# A nanobody against a bacterial VRR-NUC domain

A tryptophan on one of the target's helices sits at the centre of this site, surrounded by side chains from the nanobody's framework, CDR2 and CDR3. The target is a bacterial VRR-NUC domain-containing protein. All the structures and binding effects here come from computation, not measurement.

Target sequence: MKESEIQAQIRDYLRWTGWFVVKIHQSLGSYRGIADLYALRDGQHVWIEVKRPDGRQSEYQKRFQRDIEKHGGTYILARSVADVEHLAGEKQLQLDRR

Starting nanobody: EVQLQASGGGFVQPGGSLRLSCAASGASISEYDMGWFRQAPGKEREFVSAINNRDNPFHYYADSVKGRFTISRDNSKNTVYLQMNSLRAEDTATYYCAWLEDDDDDTYYYYWGQGTQVTVSS

The two are predicted to dock like this:
């Protein structure tokens, strides 16, 4: 399966489950190694890098991941919809402070 | 223009099964991604399942129903189904059939009709 097809399936799952999803189009001036998708729901946000099962992060992508996580952000390396299915159940985190 | 009518709900004991149907009129479901949502009293509407419009479709499930529920579509009958097995009390809700209109710029809209009540109780 092509990486673009995996990305579309992940995007569609997140949309069905209530996330606002932005596809990041890299261009001149983009942060090197920036993830493929950014998703936002109820103040929660996650960066998602999409890879085929045999794909690897570049060194720039690993650096981006480290920078996000160092600053308290959430980063997911996803190879299928299964890797983001838990995001539909993030209600536990939101309910802690209701 | 498109109208969706969900049906097949009812009362069932825990562990039981129900099959929901969503008949569409005014357009062909073959052109749309179709889905199911549910809403329990006092809670927000939540995603249950969806099926895309490909010939070899991809099926989406919320974690809470995966392995118990099966979504399918029959384009010749313009109908989407939700087979619900191993029902639990937490599955009690009004179930809504929906279709998703998506454009190429990441803009999308859900449209749904009247729901059907599912009550799982001893």
């Amino acid at each position: 399966m092509k990486e673009s097809e995996i990305q579309a399936q992940i995007r569609d799952y997140l949309r069905w489950t209530g996330w606002f999803v932005v596809k990041i189009h890299q261009s001149l001036g983009s942060y090197r190694g920036i993830a493929d998708l950014y998703a936002l729901r109820d103040g929660q946000h996650v960066w998602i890098e999409v890879k085929r099962p045999d794909g690897r992060q570049s060194e720039y992508q690993k650096r981006f991941q480290r920078d996000i996580e160092k600053h308290g952000g959430t980063y997911i390396l996803a190879r299928s919809v299964a890797d983001v299915e838990h995001l539909a159940g993030e209600k536990q985190l939101q309910l802690d402070r209701r | 223009e498109v109208q969706l009518q969900a049906s097949g709900g009812g009362f069932v004991q825990p562990g039981g099964s129900l099959r929901l149907s969503c008949a569409a009129s005014g357009a062909s479901i073959s052109e749309y991604d179709m889905g199911w949502f549910r809403q329990a009293p006092g809670k927000e509407r939540e995603f249950v399942s969806a099926i895309n419009n490909r010939d070899n479709p991809f099926h989406y499930y919320a974690d809470s129903v995966k392995g118990r529920f099966t979504i399918s579509r029959d384009n010749s009958k313009n109908t989407v189904y939700l087979q619900m097995n191993s029902l639990r009390a937490e599955d009690t809700a009004t179930y809504y059939c929906a279709w998703l209109e998506d454009d190429d710029d990441d803009t999308y809209y859900y449209y749904w009709g009247q729901g059907t009540q599912v009550t799982v109780s001893s």

Numbering runs sequentially along each chain, not by an antibody scheme. The tryptophan is target W16, enclosed by binder F37, F47, A50, L100 and Y110. On one side, binder F58 and Y60 lie against target Q9, and binder K66 pairs with target E85. On the other, CDR3 meets target R11 and R15. Each substitution is made in the best design so far, initially the starting nanobody.

## CDR3 and the CDR2 flank

D102S, in CDR3, is predicted to be harmless, with no real gain. The aspartate forms a salt bridge with target R11 but also lies near the negative D12. Serine makes no lasting contact, so an attraction and a repulsion may be removed together. Elsewhere, binder W112 picks up target R97.

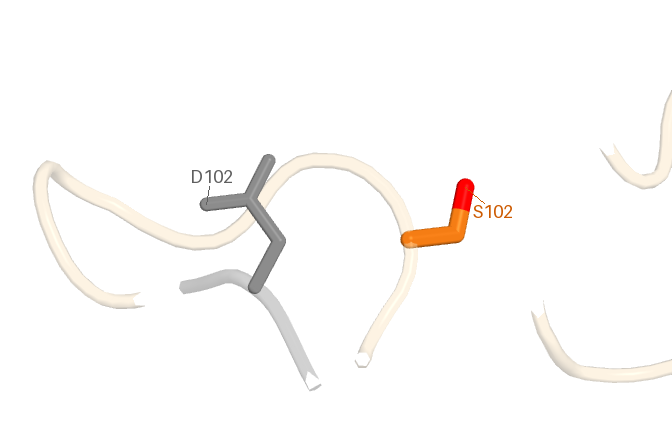
D102S, with the old binder overlaid on the new pose, the old side chain gray and the new one orange; target residues, blue in other close-ups, are too distant to appear. In every panel, a dashed line is a polar contact in that particular model; the discussion ignores those that don't recur across predictions.

Y110S, also in CDR3, is predicted to weaken binding greatly. The tyrosine rests on target W16 and hydrogen-bonds to the backbone of R15 and W16. With serine the nanobody cannot be placed reliably, plausibly because so small a side chain leaves the tryptophan partly uncovered.

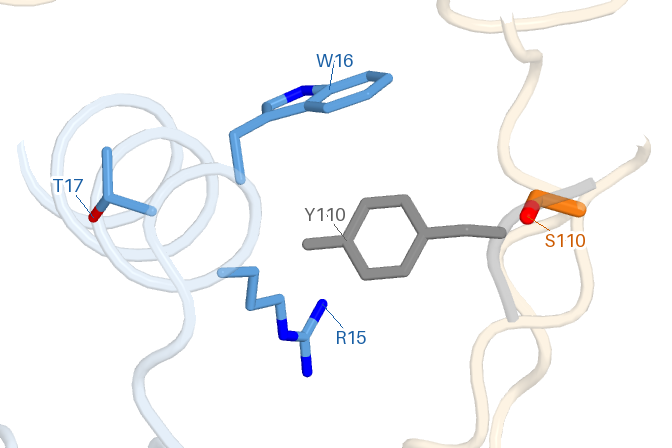
Y110S, overlaid on the earlier pose, with target R15, W16 and T17.

With F58N, in CDR2, predicted affinity stays about level. Phenylalanine spans target Q9 and V81, whereas asparagine lets go of V81 and adds a hydrogen bond to Q9. Binder Y60 also gains one to target D12, so polar contacts may compensate for lost packing.

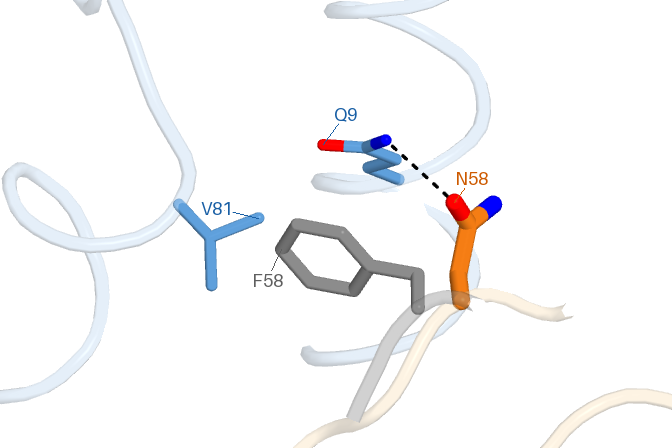
F58N beside target Q9 and V81.

Y108S, in CDR3, makes little difference to predicted binding. The ring's packing against target R15 gives way to a hydrogen bond with the same arginine, apparently a fair exchange. Binder D33 and F47 also gain contact with target W16 and Y13, respectively.

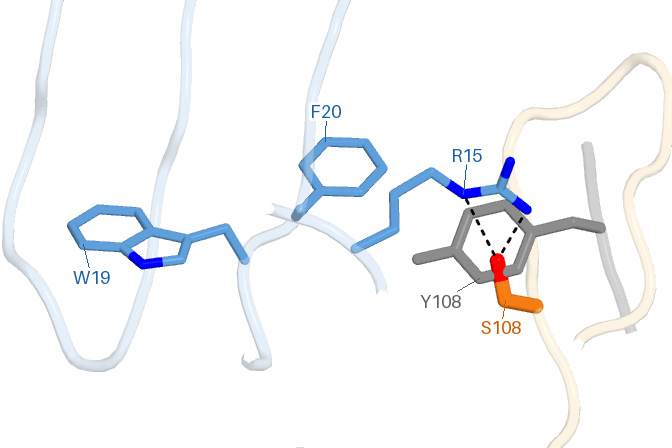
Y108S with target R15, W19 and F20.

F58R is predicted to be harmful. No dependable pose emerges, but a flexible, charged side chain is probably a poor replacement for a ring lying on target Q9 and the hydrophobic V81.

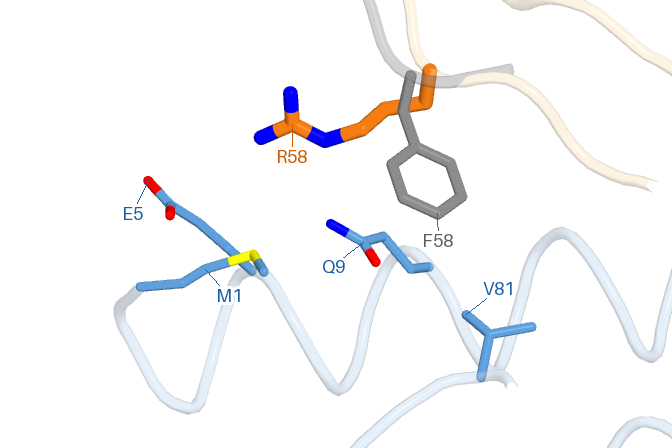
F58R with target M1, E5, Q9 and V81.

F58H leaves predicted affinity essentially unchanged. Histidine stays against target Q9 and loses V81, suggesting that the valine contact is dispensable in this background. The starting nanobody remains the best design so far.

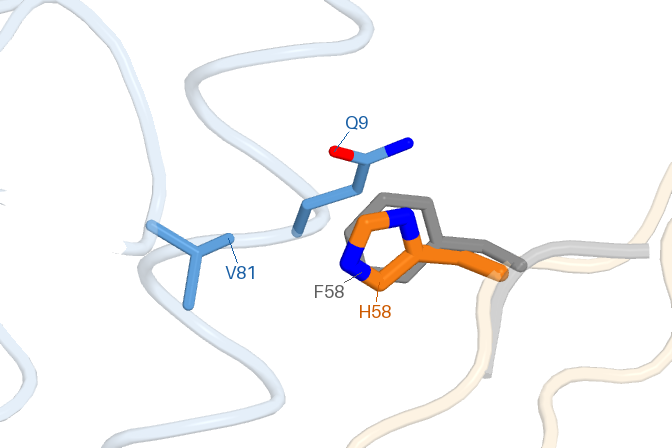
F58H beside target Q9 and V81.

## The walls around the tryptophan

Y110F is predicted to strengthen binding, and is carried forward. Removing the hydroxyl gives up the hydrogen bonds to the target backbone, but the ring keeps target W16 and now also lies against R15 and L95. It may settle better without a polar group to satisfy: a hydrogen bond at an interface does not always repay the cost of stripping away water.

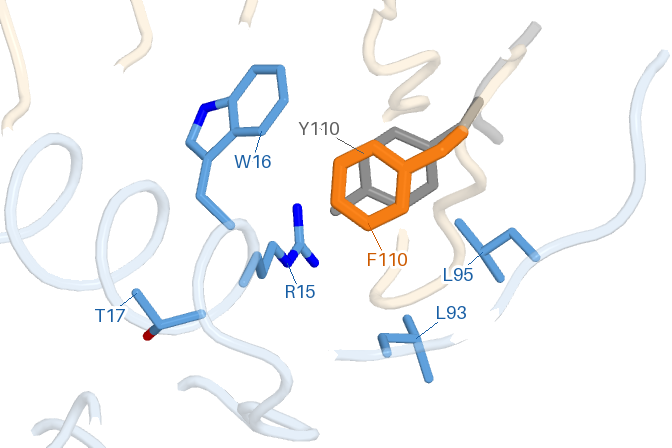
Y110F with target R15, W16, T17, L93 and L95.

Predicted affinity rises with D33V, in CDR1. The aspartate puts a negative charge near target D12; valine removes that charge and adds a nonpolar contact with W16, and both effects probably help. Around it, binder A98 reaches target W16, binder L100 meets target D12, and binder Y60 hydrogen-bonds to the backbone of target Q9. The best design so far is now D33V+Y110F.

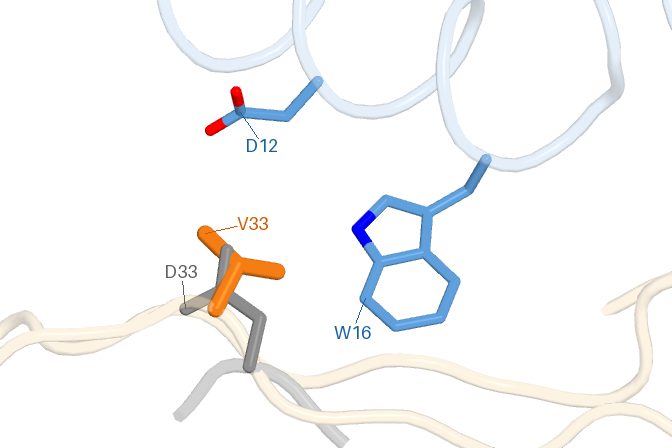
D33V beside target D12 and W16.

V33F is predicted to be very harmful. Valine fits against target W16, while the phenylalanine variant has no trustworthy placement. The likeliest reading is that this space takes a small hydrophobic group but not a ring.

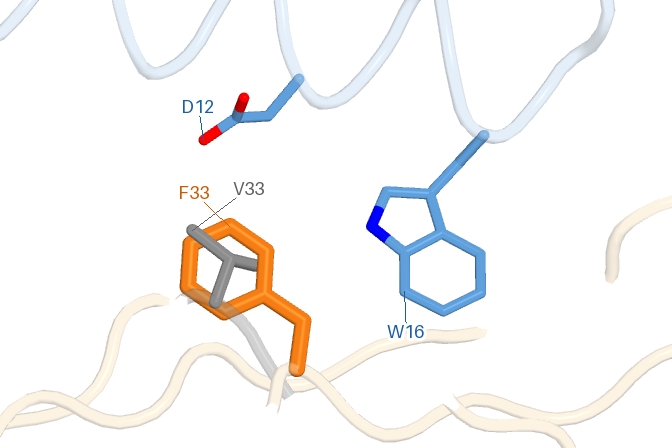
V33F beside target D12 and W16.

## The two edges of the site

F58M is predicted to weaken binding. Methionine touches target Q9 and V81 just as phenylalanine does, and binder Y60 gains V81 too, so the contacts do not explain the decline.

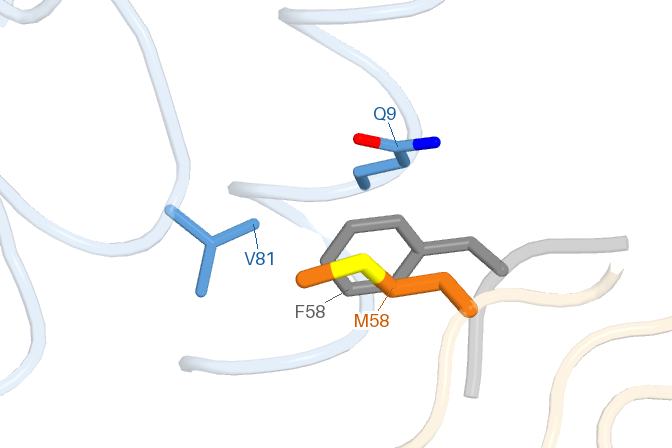
F58M beside target Q9 and V81.

With Y108I, predicted affinity falls sharply. In the best design so far, this tyrosine lies against target R15 and F20 and hydrogen-bonds to the backbone of W19 and V21. Isoleucine has neither ring nor hydroxyl, and leaves the binding mode uncertain. The earlier tolerance of serine may reflect its hydroxyl, or the smaller role of this position in the starting nanobody.

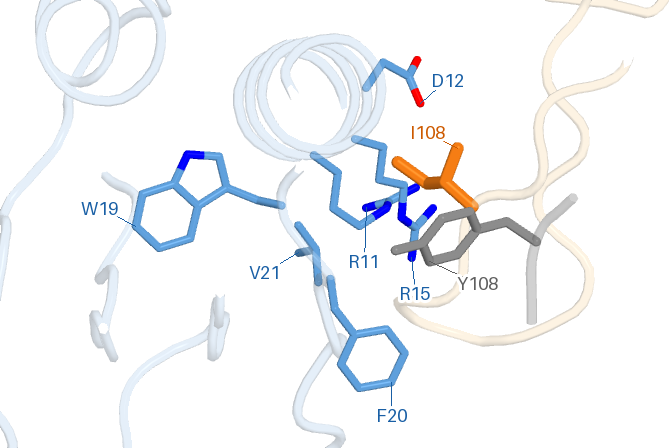
Y108I, overlaid on the earlier pose, with target residues including R15, W19, F20 and V21.

## The helix face from D12 to W16

L100F, in CDR3, is predicted to weaken binding substantially. Leucine touches target D12, R15 and W16 together; phenylalanine loses R15. Binder Y60 gains contacts with target D12, and binder W112 with target L95, but the larger, rigid ring seems to follow the helix surface less well.

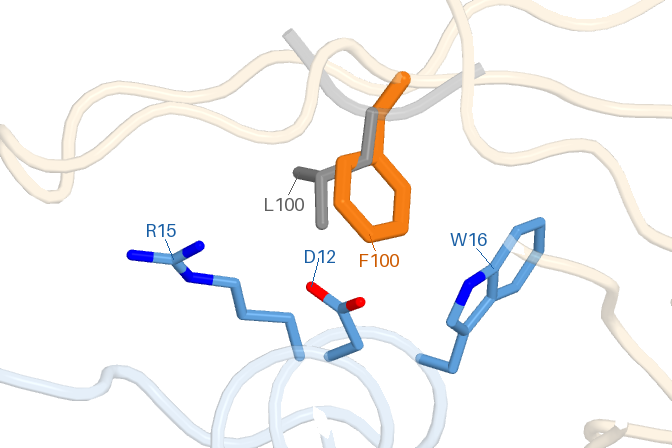
L100F with target D12, R15 and W16.

F110M brings a large fall in predicted affinity. Where the ring covers target R15 and W16, methionine holds no persistent contact. The nanobody shifts: binder F47 gains target Y13, but binder L100 leaves target D12 and binder Y108 loses its hydrogen bond to target W19. The ring may therefore help seat the rest of CDR3.

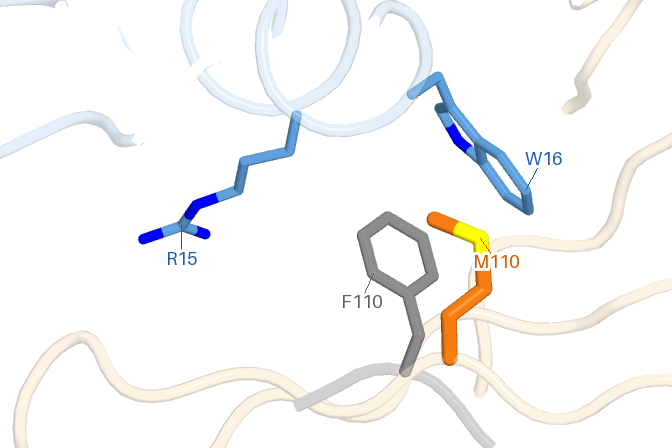
F110M beside target R15 and W16.

N52Y, in CDR2, is predicted to be strongly harmful. Asparagine only grazes target Q9, whereas tyrosine presses against target D12 and hydrogen-bonds to it, with binder Y60 also meeting that aspartate. These added contacts do not account for the result, though burying a carboxylate can be costly.

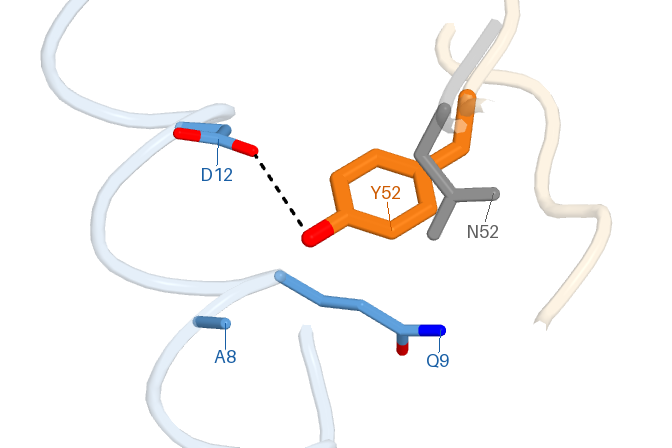
N52Y with target A8, Q9 and D12.

For G35D, in CDR1, predicted affinity falls steeply. The glycine lies just at the edge of contact with target W16, and the variant finds no convincing pose. Aspartate probably forces both bulk and charge into the nonpolar pocket around the tryptophan.

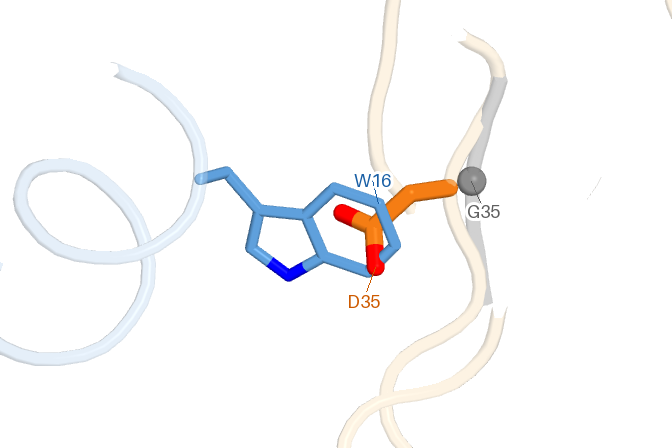
G35D, overlaid on the earlier pose, with target W16.

F110T is predicted to weaken binding severely. The complex cannot be modelled with confidence once the ring on target R15 and W16 is gone. Taken with serine and methionine, threonine suggests that this position needs a broad aromatic face.

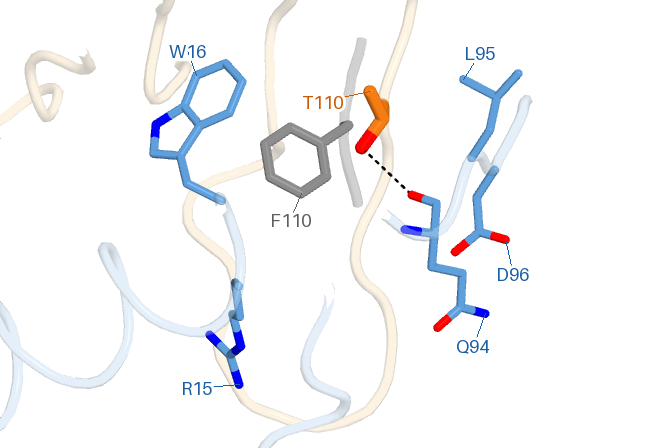
F110T with target R15, W16, Q94, L95 and D96.

V33Q is predicted to be harmful. Glutamine keeps valine's contact with target W16, adds D12 and hydrogen-bonds to both, but the nanobody moves. Peripheral contacts appear, including a salt bridge from binder E101 to target R98, while binder A98 and L100 lose target W16 and D12, respectively. The longer polar side chain seems to gain its bonds at the expense of central packing.

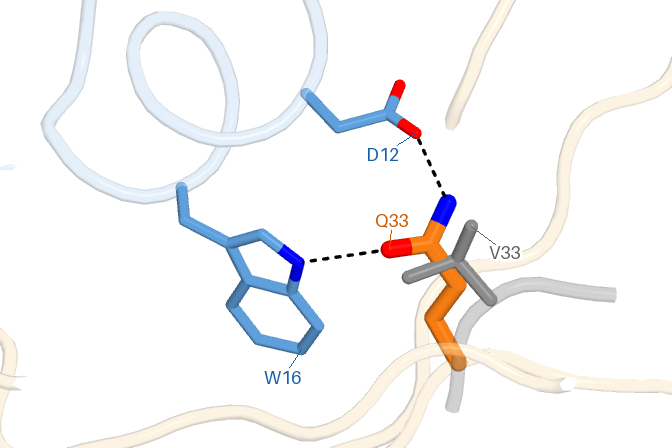
V33Q beside target D12 and W16.

## The CDR3 tip and the Q9 patch

D106G, in CDR3, is predicted to be helpful, and joins the best design so far. The aspartate, originally salt-bridged to target R15, by this stage only leans on target K23, and glycine makes no regular contact at all. The contacts offer no explanation; perhaps glycine lets the loop turn more easily, or eases repulsion within its run of acidic residues.

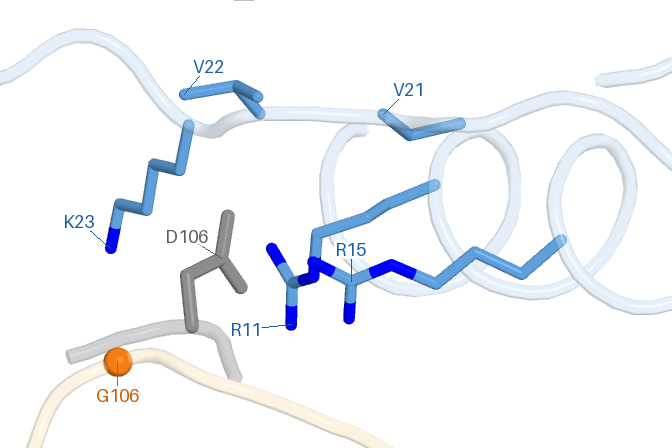
D106G with target R11, R15, V21, V22 and K23.

F58N, made now in this newer background, is predicted to weaken binding greatly. Asparagine hydrogen-bonds to target Q9 but loses the ring's packing on Q9 and V81, and binder Y60 loses both its packing and its backbone hydrogen bond with target Q9. The same substitution is neutral in the starting nanobody, so Y60 may have come to depend on the neighbouring ring.

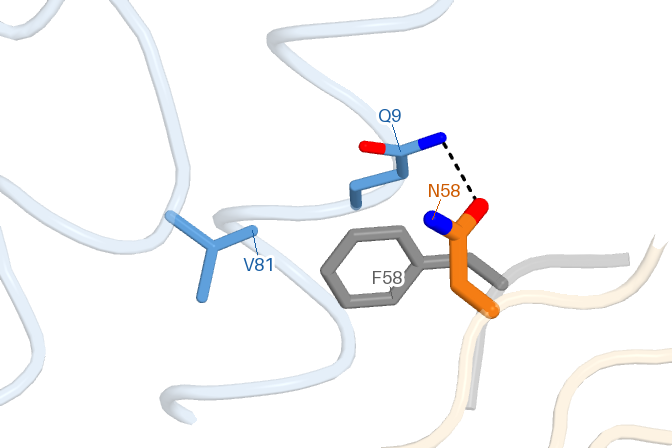
F58N beside target Q9 and V81.

## The interface as a whole

The best design overall is D33V+D106G+Y110F. Its interface is modelled with confidence, and its predicted binding is far stronger than that of the starting nanobody.

Final sequence: EVQLQASGGGFVQPGGSLRLSCAASGASISEYVMGWFRQAPGKEREFVSAINNRDNPFHYYADSVKGRFTISRDNSKNTVYLQMNSLRAEDTATYYCAWLEDDDDGTYYFYWGQGTQVTVSS

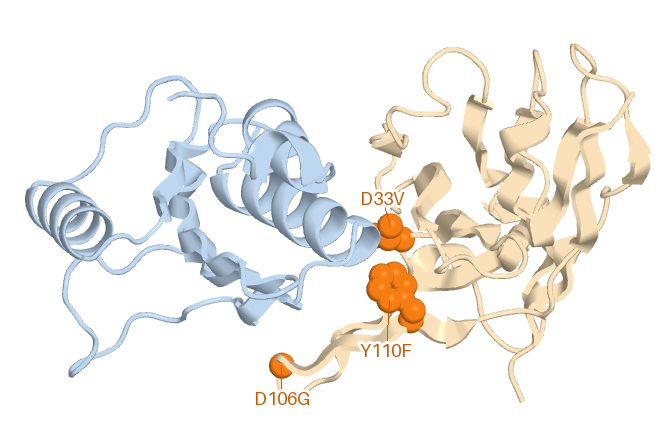
The final complex, with the target pale blue, the binder pale orange and the substitutions D33V, D106G and Y110F marked by orange spheres.

Above all, the predictions favor a close-fitting, nonpolar enclosure for target W16. That means an aromatic ring at binder position 110, preferably phenylalanine, a compact hydrophobic residue such as valine at 33, leucine at 100 and glycine at 35. Binder F37, F47, A50 and A98 complete the pocket, though they are never varied.

At the edges, the predictions favor phenylalanine at binder position 58, alongside Y60 on target Q9, and tyrosine at binder position 108, reaching target R15 and the backbone of W19 and V21. Glycine is preferred to aspartate at binder position 106. In the final model, binder R54, K66 and D102 form salt bridges with target E5, E85 and R15, respectively, though their individual value is not established.

The changes to avoid are charge or extra bulk beside the tryptophan, a large ring at binder position 52, and loss of the rings at 58, 108 and 110. Extra hydrogen bonds are no guarantee of better predicted binding, and a substitution tolerated in one background may be costly once the surrounding interface has changed.